# Nanobody variants against a Cloacimonadota peptidase A2 domain protein

The starting design was a nanobody (VHH) modelled against a peptidase A2 domain-containing protein from a Cloacimonadota bacterium. It sat mostly on target loops, using all three CDRs and part of its framework.

Target sequence: MTVEGYIHQDGTPFIDVLLEIPNFRIRRKVSFLIDTGSPVTILSERDARKLKLNFKKMKIADDAIMGLGGFAETYVLQDVRLHFISNGHMIDLSLHNLFVSKAVTQDEDIINQIPSLLGRDVLRNFMLLFDEKKGTVSLQKTAQ

Starting nanobody: EVQLVESGGGLVQAGGSLRLSCVASGISARLLAVAWYRQPPGNERDWVATIFRERTDYADSVKGRFTVSRDNAKNTLYLQMNSLEPEDTATYYCWDDLRRIWGQGTLVTVSS

Folding the sequences together gives this model.
């Protein structure tokens, strides 16, 4: 089963995901940058604001959850679902930790440009096919 | 996997200059949203500056003295530090605000 993404004008690969956060009553589409360079999936402040998430109501991710020695505040939403939709089919994944970044800058133009990332914690469930010359990107479900 | 490695720290007299480098591997620097932080001895990390694409932002304490820049051909981000003061003494970290990744840090010591 194949879920198609798209390549932005700057060559970066994206995929639309229906993000479900039951504890916050959210079920909304988010475009994620497909990022094999990130071990974790991260919702950017730009997208958190679009979802009207309140940072004061979210848990702060600590080193045990994040697995990193981070000092800038990162938040976590737990037990979220990701829905990948392709031609009448849907692949549903549970994600235990969705991290949420809060930018340290107050420059709104910087904040509004930073995309959310789909990291290896989700990507490991798929075969990633990225052909920049053909302008195609897709995630294929593995037989496991 | 993306990694960030800082270099260029050292001992410098007050009034001097240093340029710190943050070399990225595993990703194009044009895709990095980099913030520089510093951690003075015995204190918490403080934000210093941010660069993303064509925009920069600075903490008030460093405006006019520090400049961030990016060299995409070398996959490197720079923090140029001028008119250094003893209170600029700290370990300086680069941080990928997009991927939430810290570098290992580079120590800057400014002597009187």
């Amino acid at each position: 089963m194949t879920v198609e993404g798209y390549i932005h004008q700057d060559g970066t690969p994206f995929i639309d995901v229906l993000l479900e956060i039951p504890n916050f009553r959210i079920r909304r589409k988010v475009s994620f940058l497909i990022d094999t360079g990130s071990p974790v999936t991260i919702l950017s402040e730009r997208d958190a604001r679009k979802l009207k998430l309140n940072f004061k109501k979210m848990k702060i991710a600590d080193d045990a959850i994040m697995g990193l020695g981070g000092f800038a505040e990162t938040y976590v939403l737990q037990d979220v679902r990701l829905h990948f939709i392709s031609n009448g089919h849907m692949i549903d994944l549970s994600l235990h930790n969705l991290f949420v970044s809060k930018a340290v800058t107050q420059d709104e133009d910087i904040i509004n440009q930073i995309p959310s990332l789909l990291g290896r914690d989700v990507l490991r469930n798929f075969m990633l096919l990225f052909d920049e010359k053909k302008g195609t990107v897709s995630l294929q479900k593995t037989a496991q | 996997e993306v990694q960030l490695v800082e270099s260029g720290g050292g001992l410098v007299q007050a009034g001097g200059s240093l340029r710190l480098s943050c070399v990225a591997s595993g990703i194009s620097a044009r895709l990095l949203a980099v913030a520089w932080y510093r951690q003075p001895p015995g204190n918490e990390r403080d934000w210093v500056a941010t660069i993303f694409r064509e925009r920069t932002d600075y903490a008030d304490s460093v405006k006019g003295r520090f400049t961030v820049s990016r060299d995409n051909a070398k996959n490197t981000l720079y923090l140029q530090m001028n008119s250094l003061e003893p209170e600029d003494t700290a370990t300086y970290y680069c941080w990928d605000d997009l991927r939430r990744i810290w570098g290992q840090g580079t120590l800057v010591t400014v002597s009187s």

Residues are numbered sequentially along each chain, not by an antibody scheme. CDR3 reached target D35, T74 and L117, CDR2 lay along the stretch from target T105 to I114, and CDR1 met target D10, T12 and I114. Framework side chains rested on target F71 and V104. Nothing was measured at the bench; all structures and effects here came from a structure prediction model.

## Contacts across the CDRs

The first variant carried F52Y in CDR2, where the phenylalanine had rested against target Q113 and I114. The predicted effect was neutral, and the starting design remained the current lead. The tyrosine contacted target I110 and Q113 and hydrogen-bonded to the Q113 backbone, a gain perhaps offset by lost packing on I114.

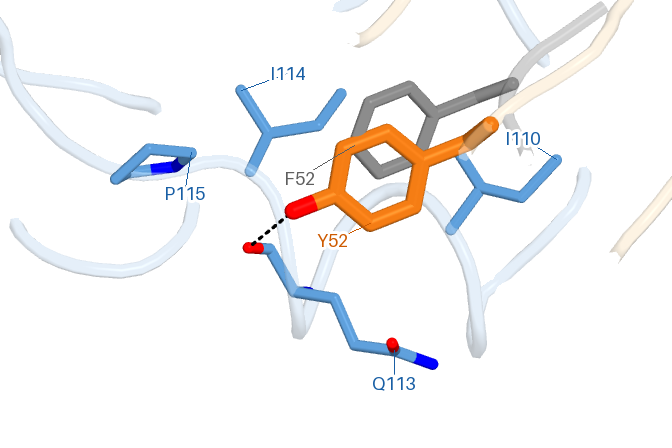
F52Y beside target I110, Q113 and I114, with the old side chain in gray, the new one in orange and target residues in blue. Dashes in these pictures mark polar contacts in a single prediction; a bond that most other predictions lack is treated as absent in the text.

R99D changed a CDR3 arginine that had formed a salt bridge with target D35 and leaned on target L117. The mutation was computed to be strongly unfavorable and was dropped. The nanobody could no longer be placed reliably, probably because an attractive charge pair had become two repelling carboxylates.

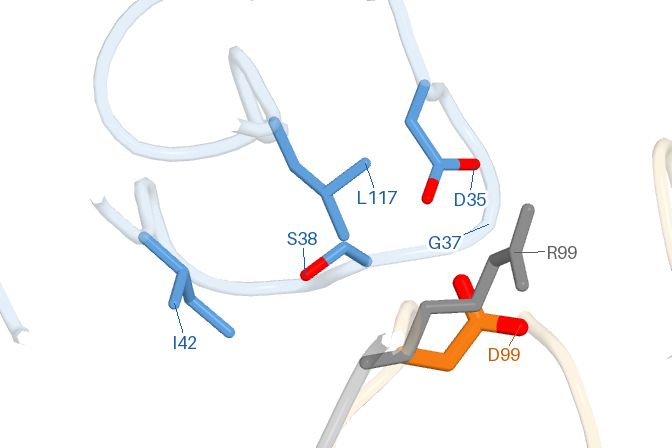
R99D laid onto the earlier design's pose, near target D35, S38 and L117.

In CDR1, L31N replaced a leucine that had touched target T12. The variant came out about level in the prediction and was not kept. The asparagine hydrogen-bonded to the same threonine, suggesting that polar and nonpolar contacts served similarly here.

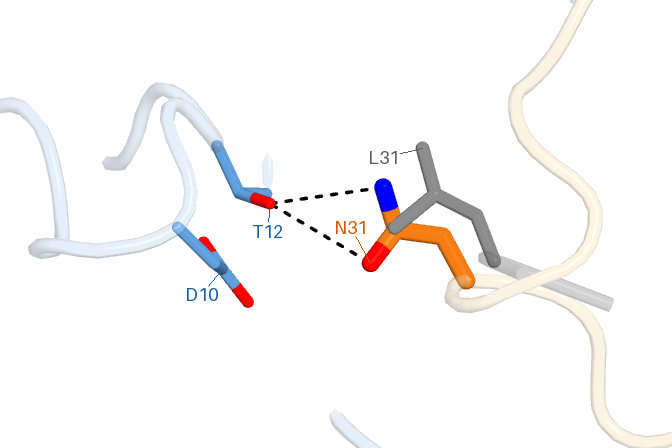
L31N with target D10 and T12.

W95F and L98M were made together in CDR3. The tryptophan had grazed target A72, and the leucine had lain against target I114, P115 and L117. The pair was predicted to bind more tightly and became the current lead. Binder F95 settled onto target A72, while M98 kept target P115 and L117. In CDR1, S28 gained a hydrogen bond to target T36. A better fit to the nonpolar surface was plausible, but neither mutation was tested alone.

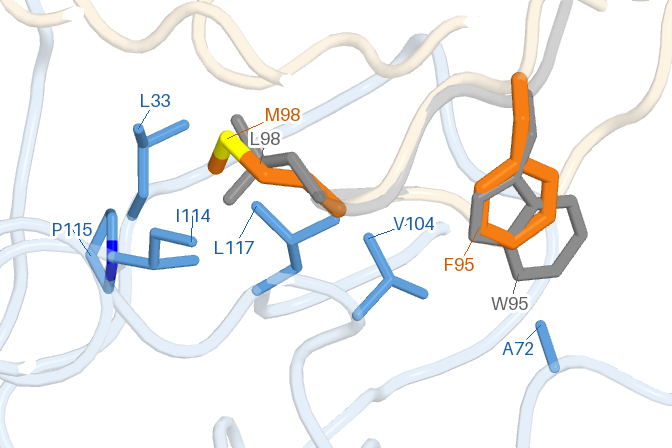
W95F and L98M among target A72, I114, P115 and L117.

The next variant combined S28Y, L32V and F52L. Binder S28 had hydrogen-bonded to target T36, L32 had brushed target L33, and F52 had covered target I110, Q113 and I114. It came out far behind in the prediction and was set aside. The tyrosine lay against target F130, the valine had no consistent partner, and the leucine missed target I114. Binder W102 also left target F71. These losses may have added up, though no single mutation could be blamed.

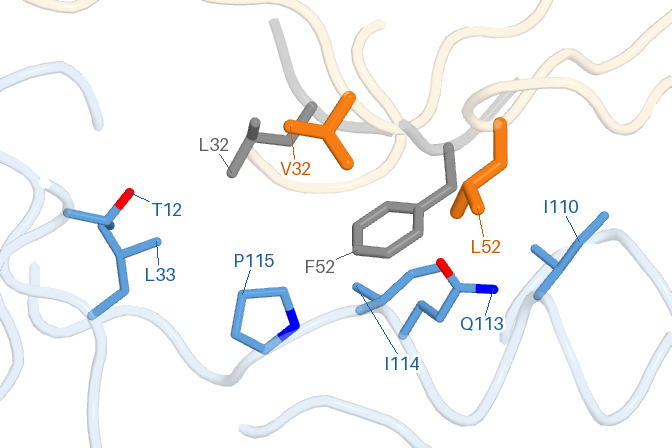
F52L and L32V with target L33, I110, Q113 and I114.

## Charged and polar positions

D57S was paired with R99W. Binder D57 had hydrogen-bonded to target T105 while sitting against the like-charged target D107, and binder R99 had paired with target D35. The predicted effect was strongly negative, so the current lead stood. No dependable binding arrangement emerged. As with R99D, loss of the salt bridge was a likely cause, although D57S may have contributed.

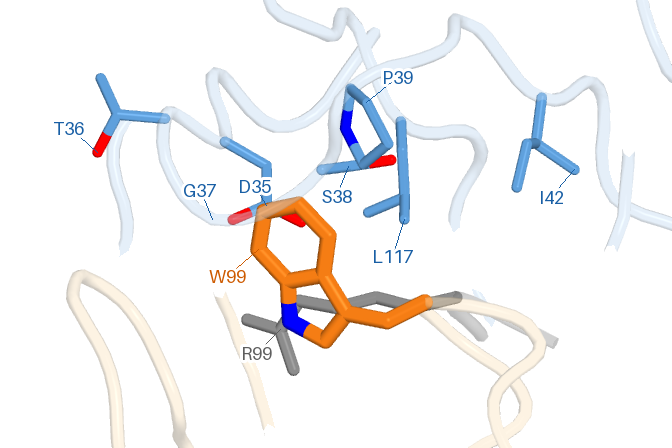
R99W superimposed on the earlier design's pose, with target D35, S38, I42 and L117.

Another variant carried F52L, D97N and R100K. Binder F52 had contacted target I110, Q113 and I114, and D97 had skimmed target A103, V104 and I114. Binder R100 had rested on target M66 and S101, hydrogen-bonding to target T74 and the backbone of A72, E73 and K102. The variant was predicted to bind much more weakly and was discarded. The leucine again missed target I114, which the asparagine now met, and the lysine made only glancing contacts. Lysine keeps the charge but lacks arginine's broad, planar set of hydrogen-bond donors, which could explain part of the decline.

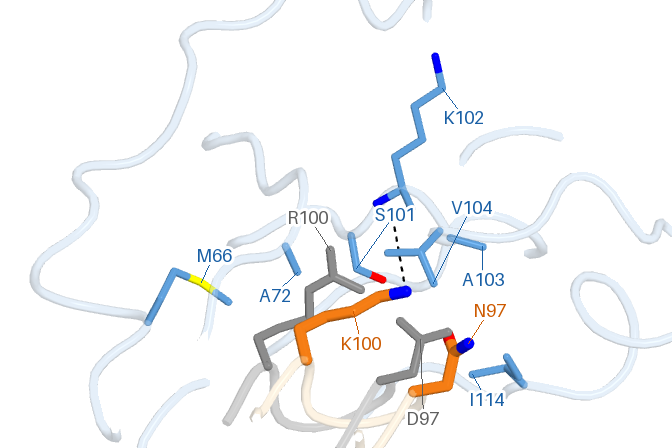
R100K and D97N near target M66, A72, S101, K102 and I114.

S28N altered the CDR1 serine that had hydrogen-bonded to target T36. It was computed to be favorable and was carried forward. The asparagine itself had no persistent contact with the target. Elsewhere, binder L31 returned to target T12, R53 hydrogen-bonded to target Q113, and D57 bonded to the backbone of target Q106. The local contacts did not explain the gain, which may have been indirect.

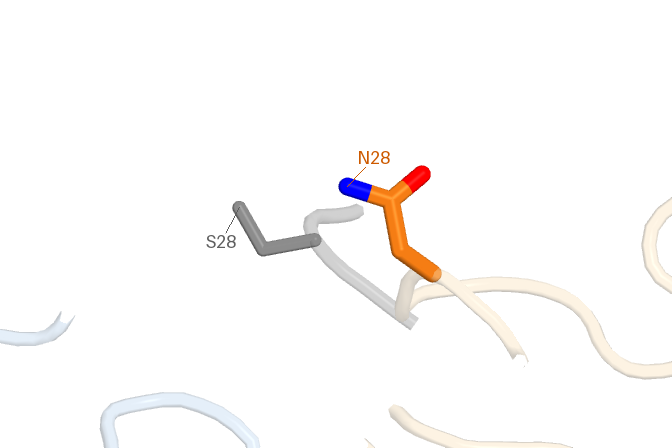
S28N, with the old binder laid onto the new pose and no target residue near enough to draw.

R30Y, M98V and R100L were then introduced together. Binder R30 had bonded to the backbone of target D10, M98 had touched target P115 and L117, and R100 had engaged target A72, E73, T74 and S101. The combination was expected to reduce affinity sharply and was not retained. The model found no trustworthy placement for it. Leucine cannot supply the side-chain hydrogen bonds of R100, a plausible cause that could not be separated from the other mutations.

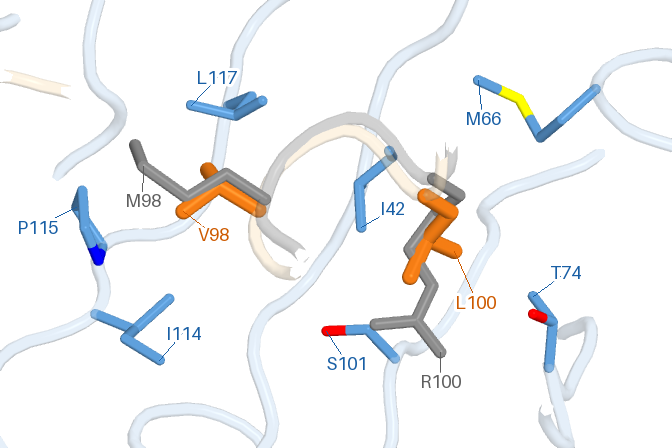
R100L and M98V with target T74, S101, P115 and L117.

## The surface around target V104, I110 and A72

T50S, F52R and D97Y changed residues that had, respectively, rested on target I110, covered target Q113 and I114, and lightly met target A103 and I114. The variant was computed to be highly unfavorable, leaving the current lead unchanged. Its pose was too uncertain to read contacts from. A charge beside the target's isoleucines, or crowding at binder position 97, might have been responsible.

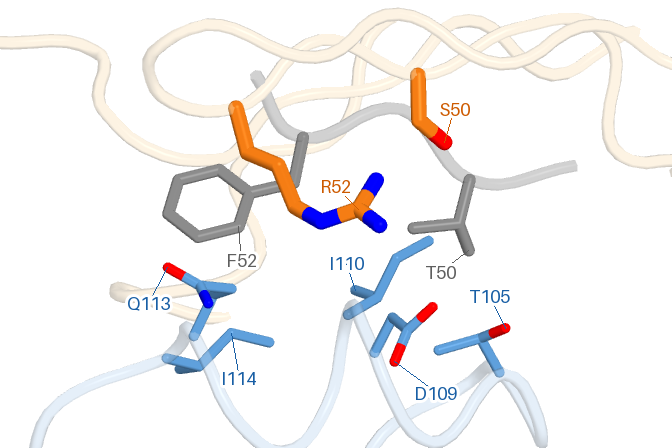
F52R and T50S beside target T105, I110, Q113 and I114.

A33L enlarged a CDR1 alanine that had touched target I114. It came out behind in the prediction and was not adopted. The leucine still contacted only that isoleucine. Binder F52 and M98 gained packing, but T50 lost target I110 and D57 lost its bond to target Q106. With these neighbors, the added bulk appeared to rearrange contacts without finding a new partner of its own.

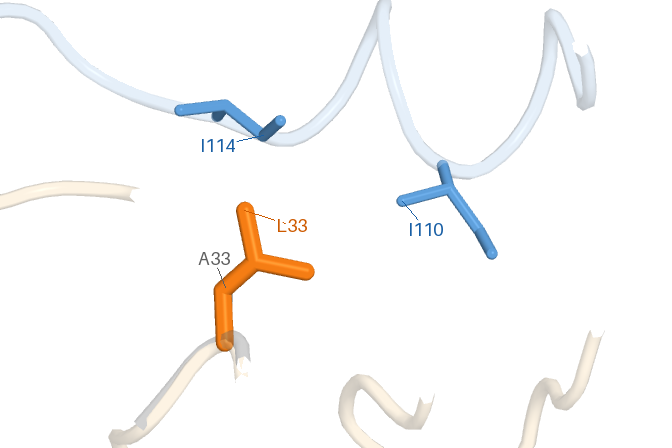
A33L with target I110 and I114.

In CDR2, T50Y replaced the threonine that had leaned on target I110. The mutation was expected to enhance affinity, and this variant became the current lead. The tyrosine spanned target V104, T105 and I110, while binder W47 gave up its contacts with the first two. The broad ring probably covered this largely nonpolar patch more fully than threonine could.

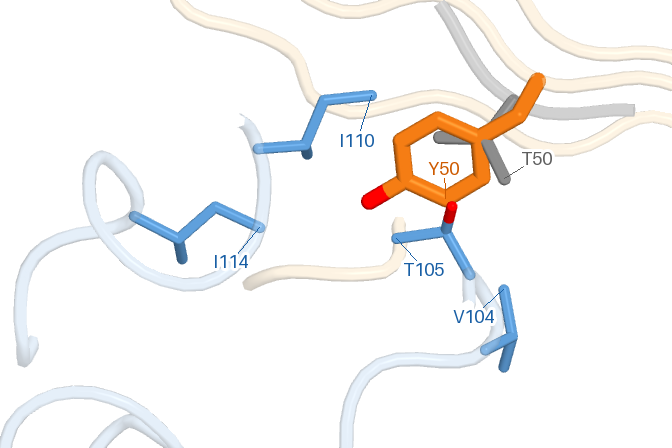
T50Y among target V104, T105, I110 and I114.

L31H and F95D changed side chains that had lain against target T12 and A72, respectively. The predicted effect was negative, and neither was kept. The histidine retained target T12, but the aspartate left target A72 and only grazed target F71. Since position 31 had already tolerated a polar residue, replacing the ring with a charge seemed the likelier cause.

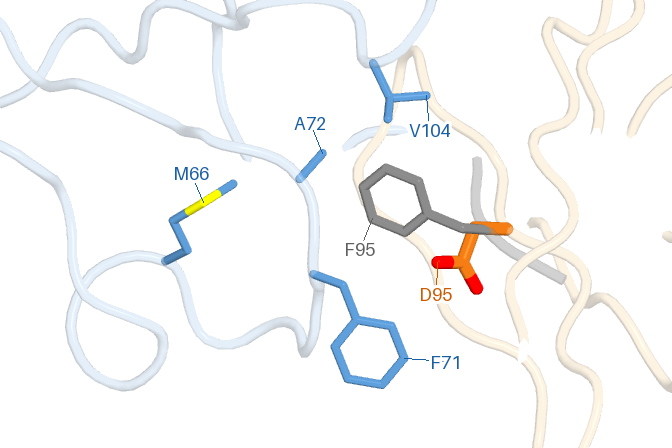
F95D near target M66, F71, A72 and V104.

L32N, A33L and F95W came next as one variant. Binder L32 had lacked a stable partner, A33 had contacted target I114, and F95 had rested on target A72. The variant came out ahead in the prediction and took over as the current lead. The asparagine brushed target I114, the restored tryptophan held target A72, and the new leucine reached target V104, I110 and I114. Binder A35 and W47 gained contact with target V104, and N28 bonded to target T36. The contrast with A33L alone suggested that leucine's fit depended on its surroundings, now including binder Y50, N32 and W95.

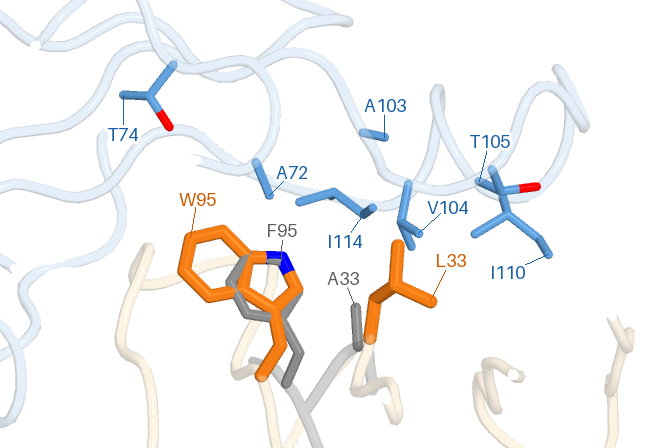
A33L and F95W with target A72, V104, I110 and I114.

Y50R replaced the tyrosine that had covered target V104, T105 and I110 and by now also hydrogen-bonded to T105. The variant was predicted to bind far more weakly and was rejected. The arginine kept only its contacts with target T105, and binder A35, Y37 and W47 all lost target V104. A flexible, charged side chain was probably a poor substitute for a ring in this hydrophobic cluster.

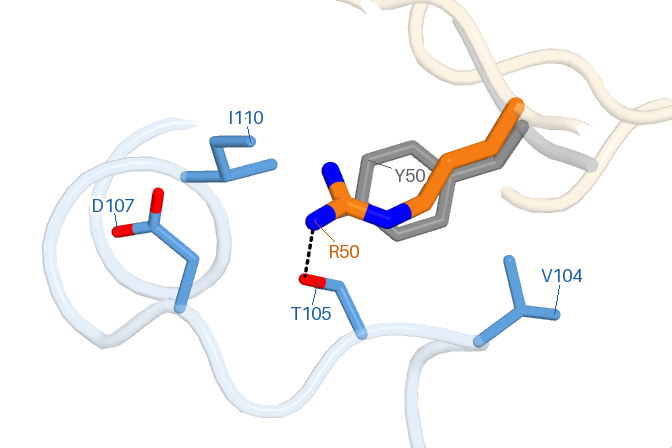
Y50R beside target V104, T105, D107 and I110.

## The whole interface

The best design carried S28N, L32N, A33L, T50Y and L98M, with position 95 back at tryptophan. It came out far ahead of the start in the prediction, with a confidently modelled interface.

Final nanobody: EVQLVESGGGLVQAGGSLRLSCVASGINARLNLVAWYRQPPGNERDWVAYIFRERTDYADSVKGRFTVSRDNAKNTLYLQMNSLEPEDTATYYCWDDMRRIWGQGTLVTVSS

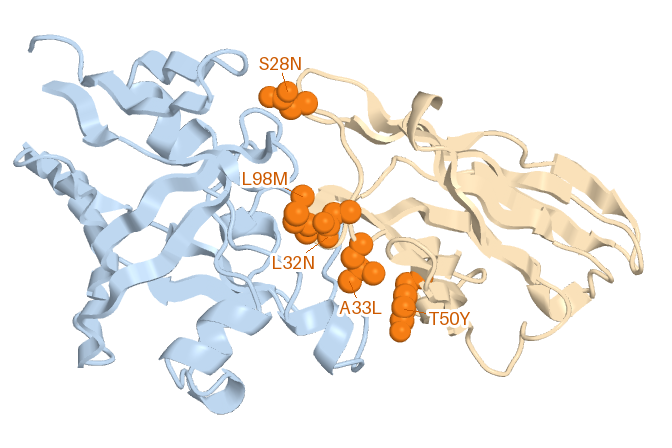
The final complex, with the target in pale blue, the binder in pale orange and side chains that differ from the start as orange spheres.

The predictions favored two arginines in CDR3: R99 to pair with target D35, and R100 to hydrogen-bond with target T74 and nearby backbone. Every variant that replaced either fell far behind, including the one with lysine at 100, although R100 was never changed alone.

They also favored nonpolar cover over target V104, I110 and I114. Binder Y50 and F52 supplied it, joined by L33, which was part of a gain only in combination. An aromatic residue at binder position 95 suited target A72, and methionine at 98 fitted target P115 and L117. In CDR1, asparagine was preferred to serine at 28, while position 31 accepted leucine or asparagine.

The changes to avoid, by these predictions, were loss of either CDR3 arginine and arginine at binder position 50. Combined variants also argued, less directly, against aspartate at 95 and against removing the aromatic ring at 52.